The surface this binder covers is a patch of helix, the exposed strands beside it and a few surrounding loops. Its chemistry is mixed, with acidic side chains lying close to aromatic and aliphatic ones. It belongs to a GAF domain-containing protein from the FCB group of bacteria, and the binder is a 73-residue miniprotein. All structures and binding outcomes here are computed predictions, not measurements.

Target sequence: MAEKPMYREMMTDLERTVSEGGTAEEVLKAVCDYLCREHPECDWAGYYLVDPSAEGELFLGPYAGAPTEHDRIRFGEGVCGQAASGLKTFLVDDVAEEDNYLSCSPEVRSEIVVPVFHEGVLAGEIDLDSHHISGFGPEDGEFLEWLAGLTAEFADRARKGEGGS

Starting binder: MTLEEAIELAKEMAEEAEGFEMYIRDYPTSVMLIFERVSEDDPDYVERISFYAKKDGDDYTGTFYPYSYFRRR

The two are predicted to dock like this:
């Protein structure tokens, strides 16, 4: 990961994006916009956030890319729900091979979902979709786990911001 | 805490670190401590435990504890 100039550039730019601020929602949105703009395989990027008032549910937070009809996902449902219930990163090379997949768009072929922990508690997940089979690899997993750490506080604040943003 | 203290804390928190190789990724505002091994159940997969530690001057604060299971490339 650190050996590729692309990741080094993205990490530098994302640190700047987060440090330059805004509301938690604005920071996360800027992150998603950046990923869809600068990551060559990322066609959709979003945060799904743990609903603090509804156990075992995620809701769609900031995102970039095509609209989706999955604004709420239960733990265990689809790739995102499995990442939440299993508390681990899921790398899906081909969504057509997944028995438990929530179809967002016919163009989506691969997906990576990374959990976001804040102070030991699941706050949400980063979800990236690609229109290519095997669009993401283990280096993307490491990069996104780093990004999850960088943005964890903002994910926690965003999920708790009722009626605000 | 010092980097050495963060490493020891990460080893304690990563109960599955036995048999893992540890890597350190040093970034401008953070460090990641990465523990990896080839899966014993499936040689096409890698198991990874990662810790994110934020830099605060010469000190390290705030860590979290993701677990990953990846197909090797």
């Amino acid at each position: 990961m650190a050996e590729k100039p692309m990741y080094r550039e993205m990490m530098t730019d994302l640190e700047r994006t987060v440090s330059e601020g805004g509301t938690a929602e604005e920071v996360l949105k800027a992150v998603c916009d950046y990923l869809c703009r600068e990551h060559p395989e990322c066609d959709w990027a979003g945060y799904y956030l743990v609903d603090p008032s509804a156990e075992g549910e995620l809701f769609l937070g900031p995102y970039a890319g095509a609209p989706t009809e999955h604004d709420r996902i239960r733990f265990g449902e689809g790739v995102c729900g499995q990442a939440a219930s299993g508390l681990k990163t899921f790398l899906v090379d081909d969504v057509a091979e997944e028995d438990n997949y929530l179809s967002c768009s016919p163009e989506v072929r691969s997906e990576i979902v990374v959990p976001v922990f804040h102070e030991g508690v699941l706050a949400g997940e980063i979800d990236l979709d690609s229109h290519h089979i095997s669009g993401f690899g283990p280096e993307d997993g490491e990069f996104l786990e780093w990004l999850a750490g960088l943005t964890a506080e903002f994910a926690d604040r965003a999920r708790k911001g009722e009626g605000g943003s | 805490m010092t980097l050495e203290e963060a490493i020891e804390l990460a080893k304690e928190m990563a109960e599955e670190a036995e048999g893992f190789e540890m890597y350190i990724r040093d970034y401008p505002t953070s460090v990641m401590l990465i523990f990896e091994r080839v899966s014993e159940d499936d040689p096409d997969y890698v198991e990874r435990i990662s810790f994110y530690a934020k830099k605060d001057g010469d000190d390290y604060t705030g860590t979290f504890y993701p677990y990953s299971y990846f197909r090797r490339r």

The binder presents a sheet to the target. Its Tyr27, Met32 and Tyr52 gather around the target's Trp146, while Arg25 and Arg48 pair with the target's Glu142 and Glu145. The strand running from binder Pro66 to Arg71 lies along target Phe117, Lys88 and Thr89. Each design mutates the parent, meaning the best binder so far, and is compared with it.

The first design is Tyr52Gly + Arg73Gln, and its predicted binding is weaker. Tyr52 rests against the target's Trp146, Gly149 and Leu150, whereas Arg73 only grazes target Pro138. The mutant has no reliable modelled placement. Removing the ring that covers a nonpolar patch is the likelier cause, though the mutations are not separated.

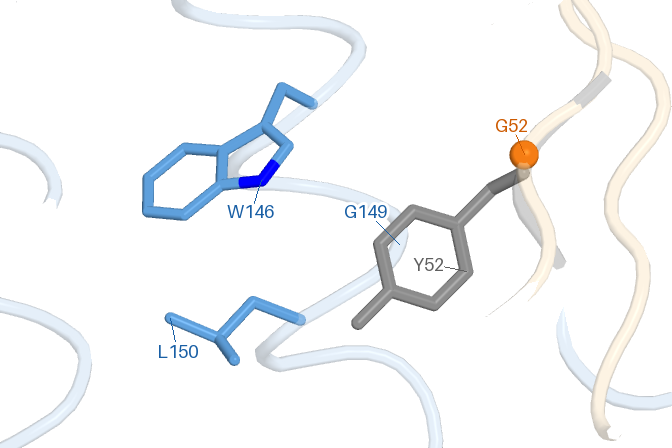
Tyr52Gly beside target Trp146, Gly149 and Leu150, with the old side chain in gray, the new in orange and target residues in blue. Here and below, any dashes link polar atoms that lie close in one sampled model; the text follows the consensus of the predictions, so the two can differ.

Ile34Phe + Gly62Met + Phe64Gly + Pro66Ile ranks better. Where Pro66 meets only the target's Phe117, isoleucine also reaches Pro115 and Glu145. Phe34 keeps the existing contact with target Glu142, and binder positions 62 and 64 contribute little contact before or after. A fuller nonpolar fit at 66 plausibly helps, even as the binder gives up contacts with target Leu91 and Asp93. All four mutations enter the parent.

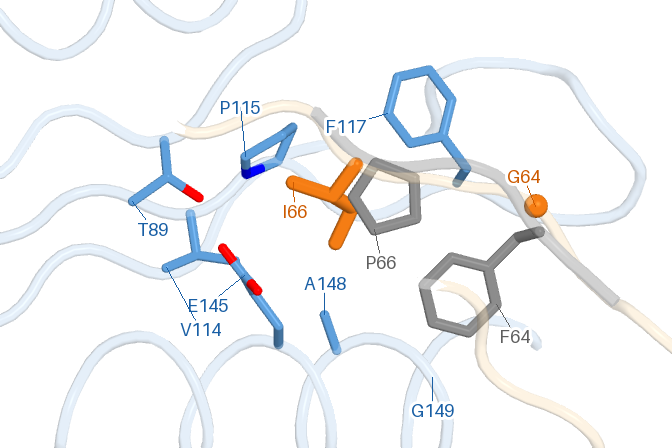
Pro66Ile and Phe64Gly with target Pro115, Phe117 and Glu145.

The calculation disfavors Arg25His + Tyr65Asp + Ile66Met + Tyr69Ile. The shorter, mostly neutral histidine loses Arg25's salt bridge to target Glu142, and Met66 no longer engages target Pro115. Binder residues 65 and 69 remain at the fringe. Either lost contact could contribute.

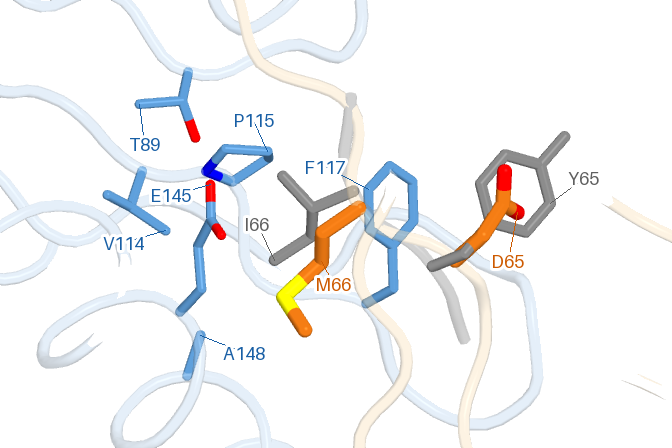
Ile66Met and Tyr65Asp near target Pro115, Phe117 and Glu145.

Tyr23Met + Phe34His + Tyr52Leu + Tyr67Glu ranks far worse, and the model cannot settle on a complex. In the parent, Tyr23 skims the target's Glu142, Phe34 leans on it, and Tyr52 covers the Trp146 patch. Tyr67 lies against target Lys88 and makes a backbone hydrogen bond with Thr89. With so many aromatic rings replaced together, none can be singled out.

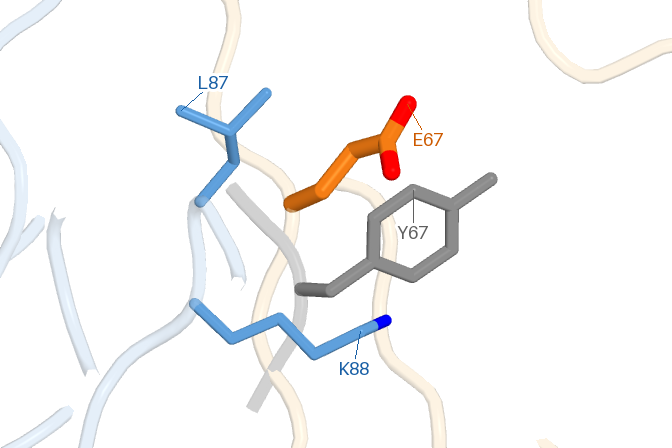
Tyr67Glu next to target Leu87 and Lys88.

With Tyr27Met + Tyr69His, predicted binding is essentially unchanged. Methionine keeps Tyr27's contacts with target Met11 and Trp146 but not Met1, suggesting that a flexible nonpolar chain can stand in for this ring. Neither residue at 69 holds a lasting contact. Elsewhere, binder Arg48 gains a hydrogen bond to the backbone of target Pro138, while Arg25 loses its salt bridge to target Glu142. The parent stays.

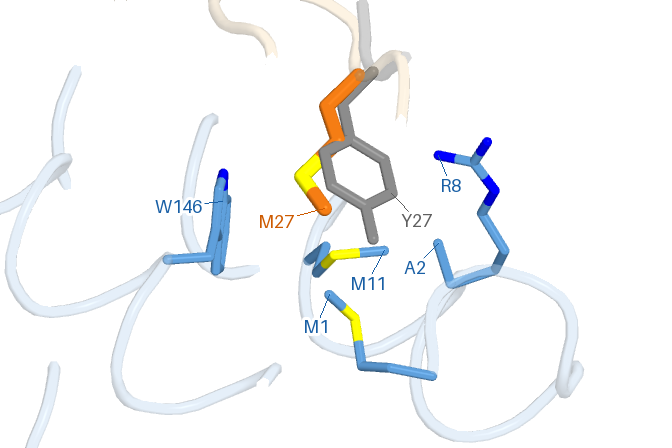
Tyr27Met with target Met1, Met11 and Trp146.

Tyr52Trp, on its own, has a large negative predicted effect. The tyrosine's seat on target Trp146, Gly149 and Leu150 gives way to an uncertain binding mode. A glycine in a helix leaves a shallow space where a ring can lie close to the backbone. This one seems to require a particular fit, which a larger aromatic group does not supply.

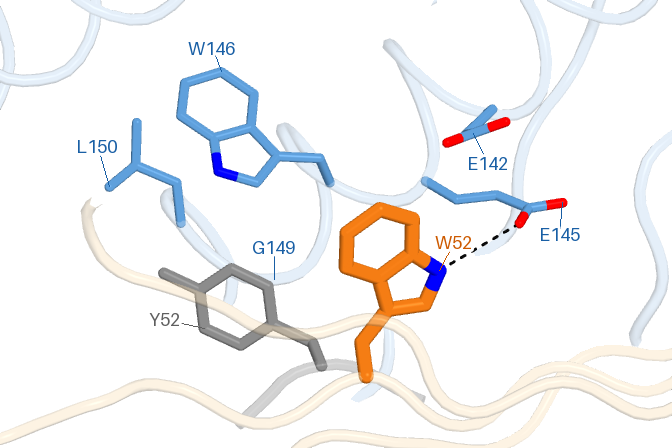
Tyr52Trp among target Trp146, Gly149 and Leu150.

Ile66Met, now made alone, ranks worse. Methionine still meets the target's Phe117 and Glu145 but again loses Pro115. The branched isoleucine appears to fill this site better than an unbranched chain of similar size.

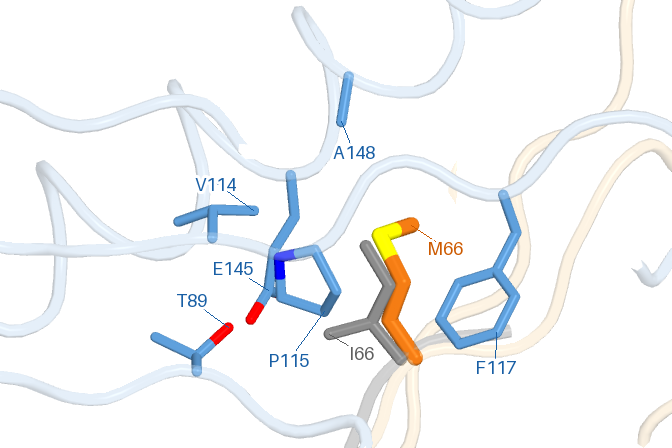
Ile66Met with target Pro115, Phe117 and Glu145.

Predicted binding is weaker for Ser50Ala. The serine donates a hydrogen bond to target Glu145, while alanine merely touches that residue, and binder Arg73 also slips off target Pro138. A carboxylate partly covered by a binder benefits from a polar partner, which probably explains the value of this small hydroxyl.

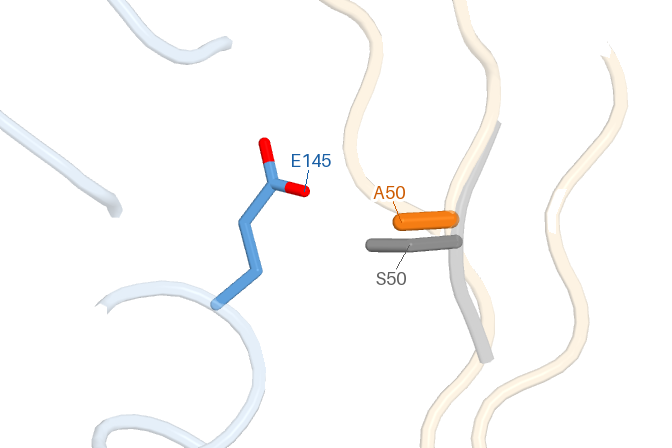
Ser50Ala beside target Glu145.

Thr63Gln + Tyr67Pro is favored by the calculation. Thr63 only brushes target Phe117, but Gln63 hydrogen-bonds to the backbone of target Glu119 and forms a backbone-to-backbone bond with Gly120. Pro67 preserves the tyrosine's contact with target Lys88 and its backbone bond to Thr89, and binder Arg48 gains a bond to the backbone of target Pro138. The new loop attachment may help, as may proline's stiffness. Both mutations are carried forward.

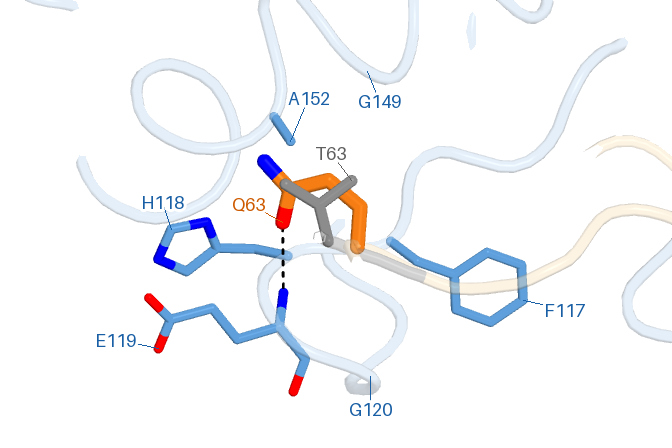
Thr63Gln with target Phe117, Glu119 and Gly120.

For Arg48His, the predicted effect is positive. Arginine makes salt bridges with target Glu142 and Glu145 and bonds to the Pro138 backbone, whereas histidine sits against Glu142 and hydrogen-bonds to it. Binder Arg73 loses polar contacts too, but Phe70 now settles onto the target's Thr89, Leu91 and Gly141. The compact histidine may leave room for that ring, a gain that could outweigh exposed salt bridges. His48 joins the parent.

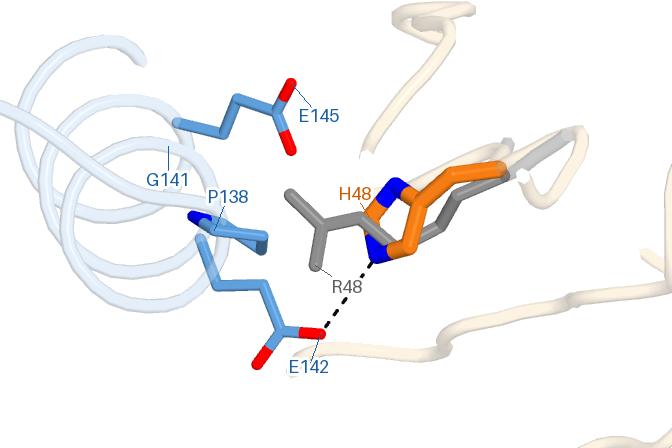
Arg48His with target Pro138, Gly141, Glu142 and Glu145.

Ser30Ala + Tyr52Glu makes predicted binding much weaker, leaving no dependable docked structure. Alanine cannot make Ser30's hydrogen bond to target Trp146, and glutamate brings a charge to the nonpolar patch that Tyr52 covers. Both changes affect the same tryptophan, and their shares of the loss are unknown.

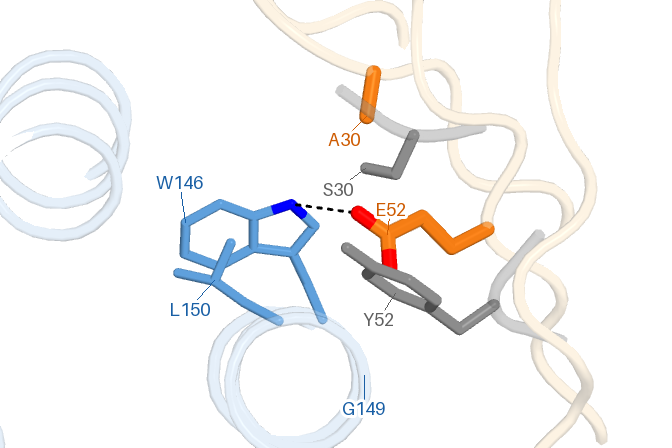
Tyr52Glu and Ser30Ala around target Trp146, Gly149 and Leu150.

His48Arg + Ser68Ala is strongly disfavored by the calculation. Arginine restores the salt bridges to target Glu142 and Glu145, but binder Phe70 loses its hold on target Thr89, Leu91 and Gly141. This mirrors the earlier exchange at 48 and supports the idea that arginine interferes with the ring's seating. Ala68 touches target Thr89 just as serine does, though the missing hydroxyl may still add to the loss.

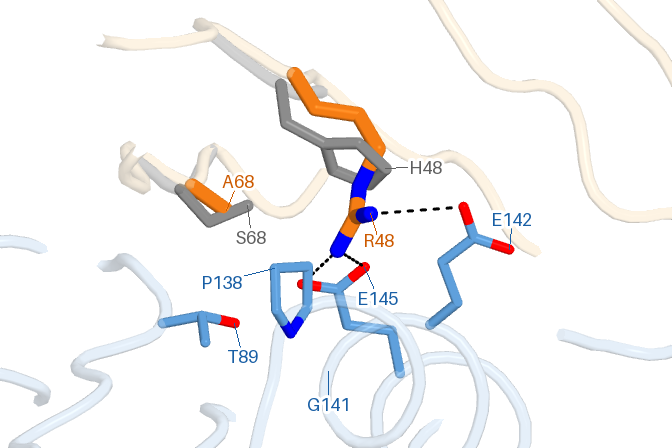
His48Arg and Ser68Ala with target Thr89, Gly141, Glu142 and Glu145.

Pro28Asp + Met32Ser + Glu36Tyr + Tyr52Phe ranks far worse, with no trustworthy arrangement of the two chains. Pro28 is only a marginal neighbor of target Glu15, and replacing Glu36 removes a like charge near target Glu142. Serine, however, is too short to match Met32's cover of target Glu145 and Trp146, and Phe52 lacks the tyrosine hydroxyl. Whether phenylalanine alone would be tolerated remains open.

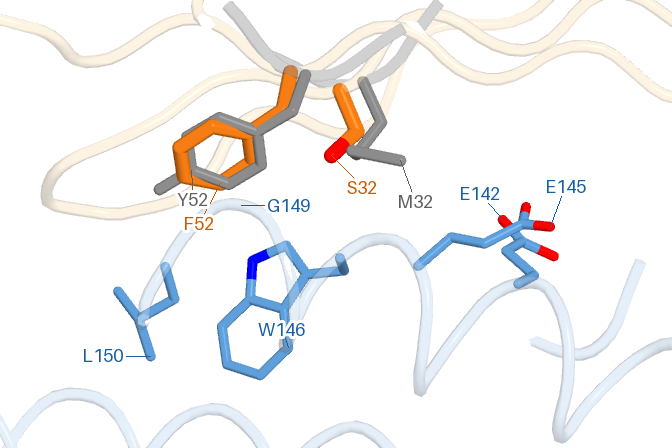
Tyr52Phe and Met32Ser near target Glu145, Trp146, Gly149 and Leu150.

The predicted effect of Phe34Asp + Ile66Glu + Phe70Pro + Arg73Glu is strongly negative, and the binder's position becomes uncertain. Acids replace Phe34 and Arg73, both partners of target Glu142, as well as Ile66, which lies by target Phe117 and Glu145. Proline removes the ring that sits on target Thr89 and Leu91. Charge repulsion and lost nonpolar contact probably act together.

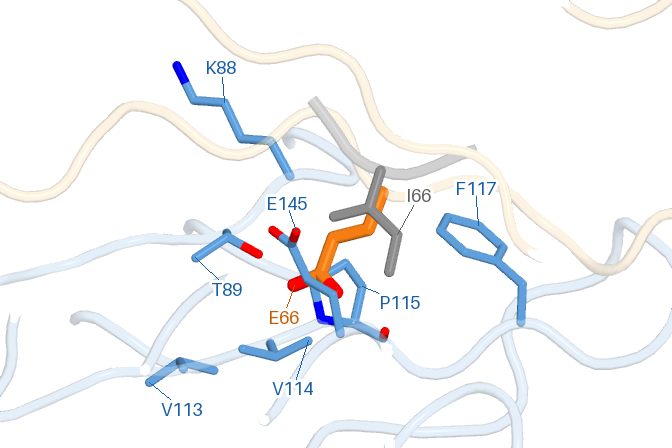
Ile66Glu, laid onto the parent's pose, with target Pro115, Phe117 and Glu145.

Tyr23Glu ranks about level with the parent, which is kept. Tyr23 lies against target Glu142 and hydrogen-bonds to it, while glutamate makes only a glancing contact with target Met1. That bond seems dispensable, and the new acid may be tolerated because it stays clear of Glu142.

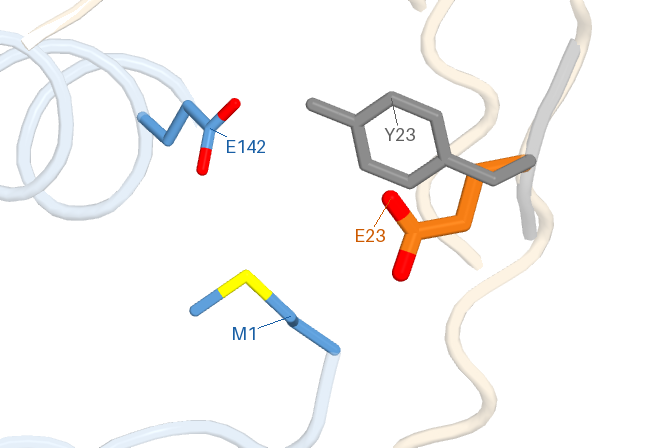
Tyr23Glu with target Met1 and Glu142.

Predicted binding is far weaker with Gln63Arg + Pro67Lys. Arg63 forms a salt bridge with target Glu153 in place of the backbone bonds to Glu119 and Gly120. Lys67 keeps the backbone bond to target Thr89 but loses contact with Lys88, which carries the same charge. Binder Ser68 gains a hydrogen bond to target Glu145, while Lys54 and Arg73 lose their salt bridges. The new interactions apparently cannot make up for those surrendered.

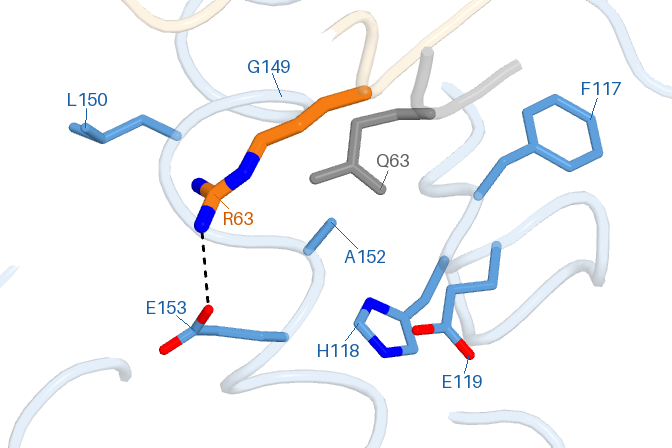
Gln63Arg with target Phe117, Glu119 and Glu153.

Lys54Tyr + Ile66Ala ranks much worse, and the calculation finds no convincing complex. Tyrosine cannot replace Lys54's salt bridge to target Glu153, and alanine is too small to span target Pro115, Phe117 and Glu145 as isoleucine does. An underfilled site at 66 would fit the earlier results, although the lost charge may matter too.

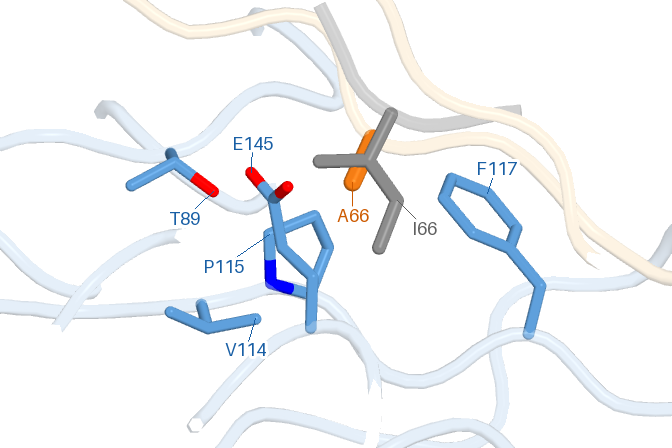
Ile66Ala with target Pro115, Phe117 and Glu145.

The best design overall carries Ile34Phe + Arg48His + Gly62Met + Thr63Gln + Phe64Gly + Pro66Ile + Tyr67Pro. It ranks far better than the starting binder, and its interface is predicted with confidence.

Final binder: MTLEEAIELAKEMAEEAEGFEMYIRDYPTSVMLFFERVSEDDPDYVEHISFYAKKDGDDYTMQGYIPSYFRRR

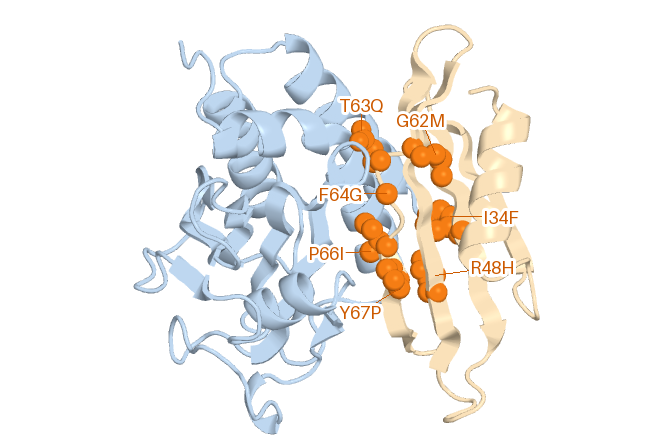
The whole final complex, with the target pale blue, the binder pale orange and side chains that differ from the start as orange spheres.

The predictions favor a binder that fits this target's nonpolar patches closely. That means tyrosine at binder position 52 over target Trp146, Gly149 and Leu150, a branched isoleucine at 66 against target Pro115 and Phe117, and a well-seated phenylalanine at 70 on target Thr89 and Leu91. Binder Met32 and Ser30 complete the cover of target Trp146, though neither is tested alone. Binder positions 23, 27 and 69 look more forgiving.

For polar contacts, the predictions favor compact partners: binder Ser50 for target Glu145 and His48 for target Glu142. They also favor Gln63 and Pro67 as a pair, bonded to the target's backbone at Glu119, Gly120 and Thr89. They argue against tryptophan at 52, methionine at 66 and, less directly, shrinking either residue or placing acids against the target's central glutamates. Acidic as this surface is, they also disfavor adding a salt bridge at the expense of a close fit nearby.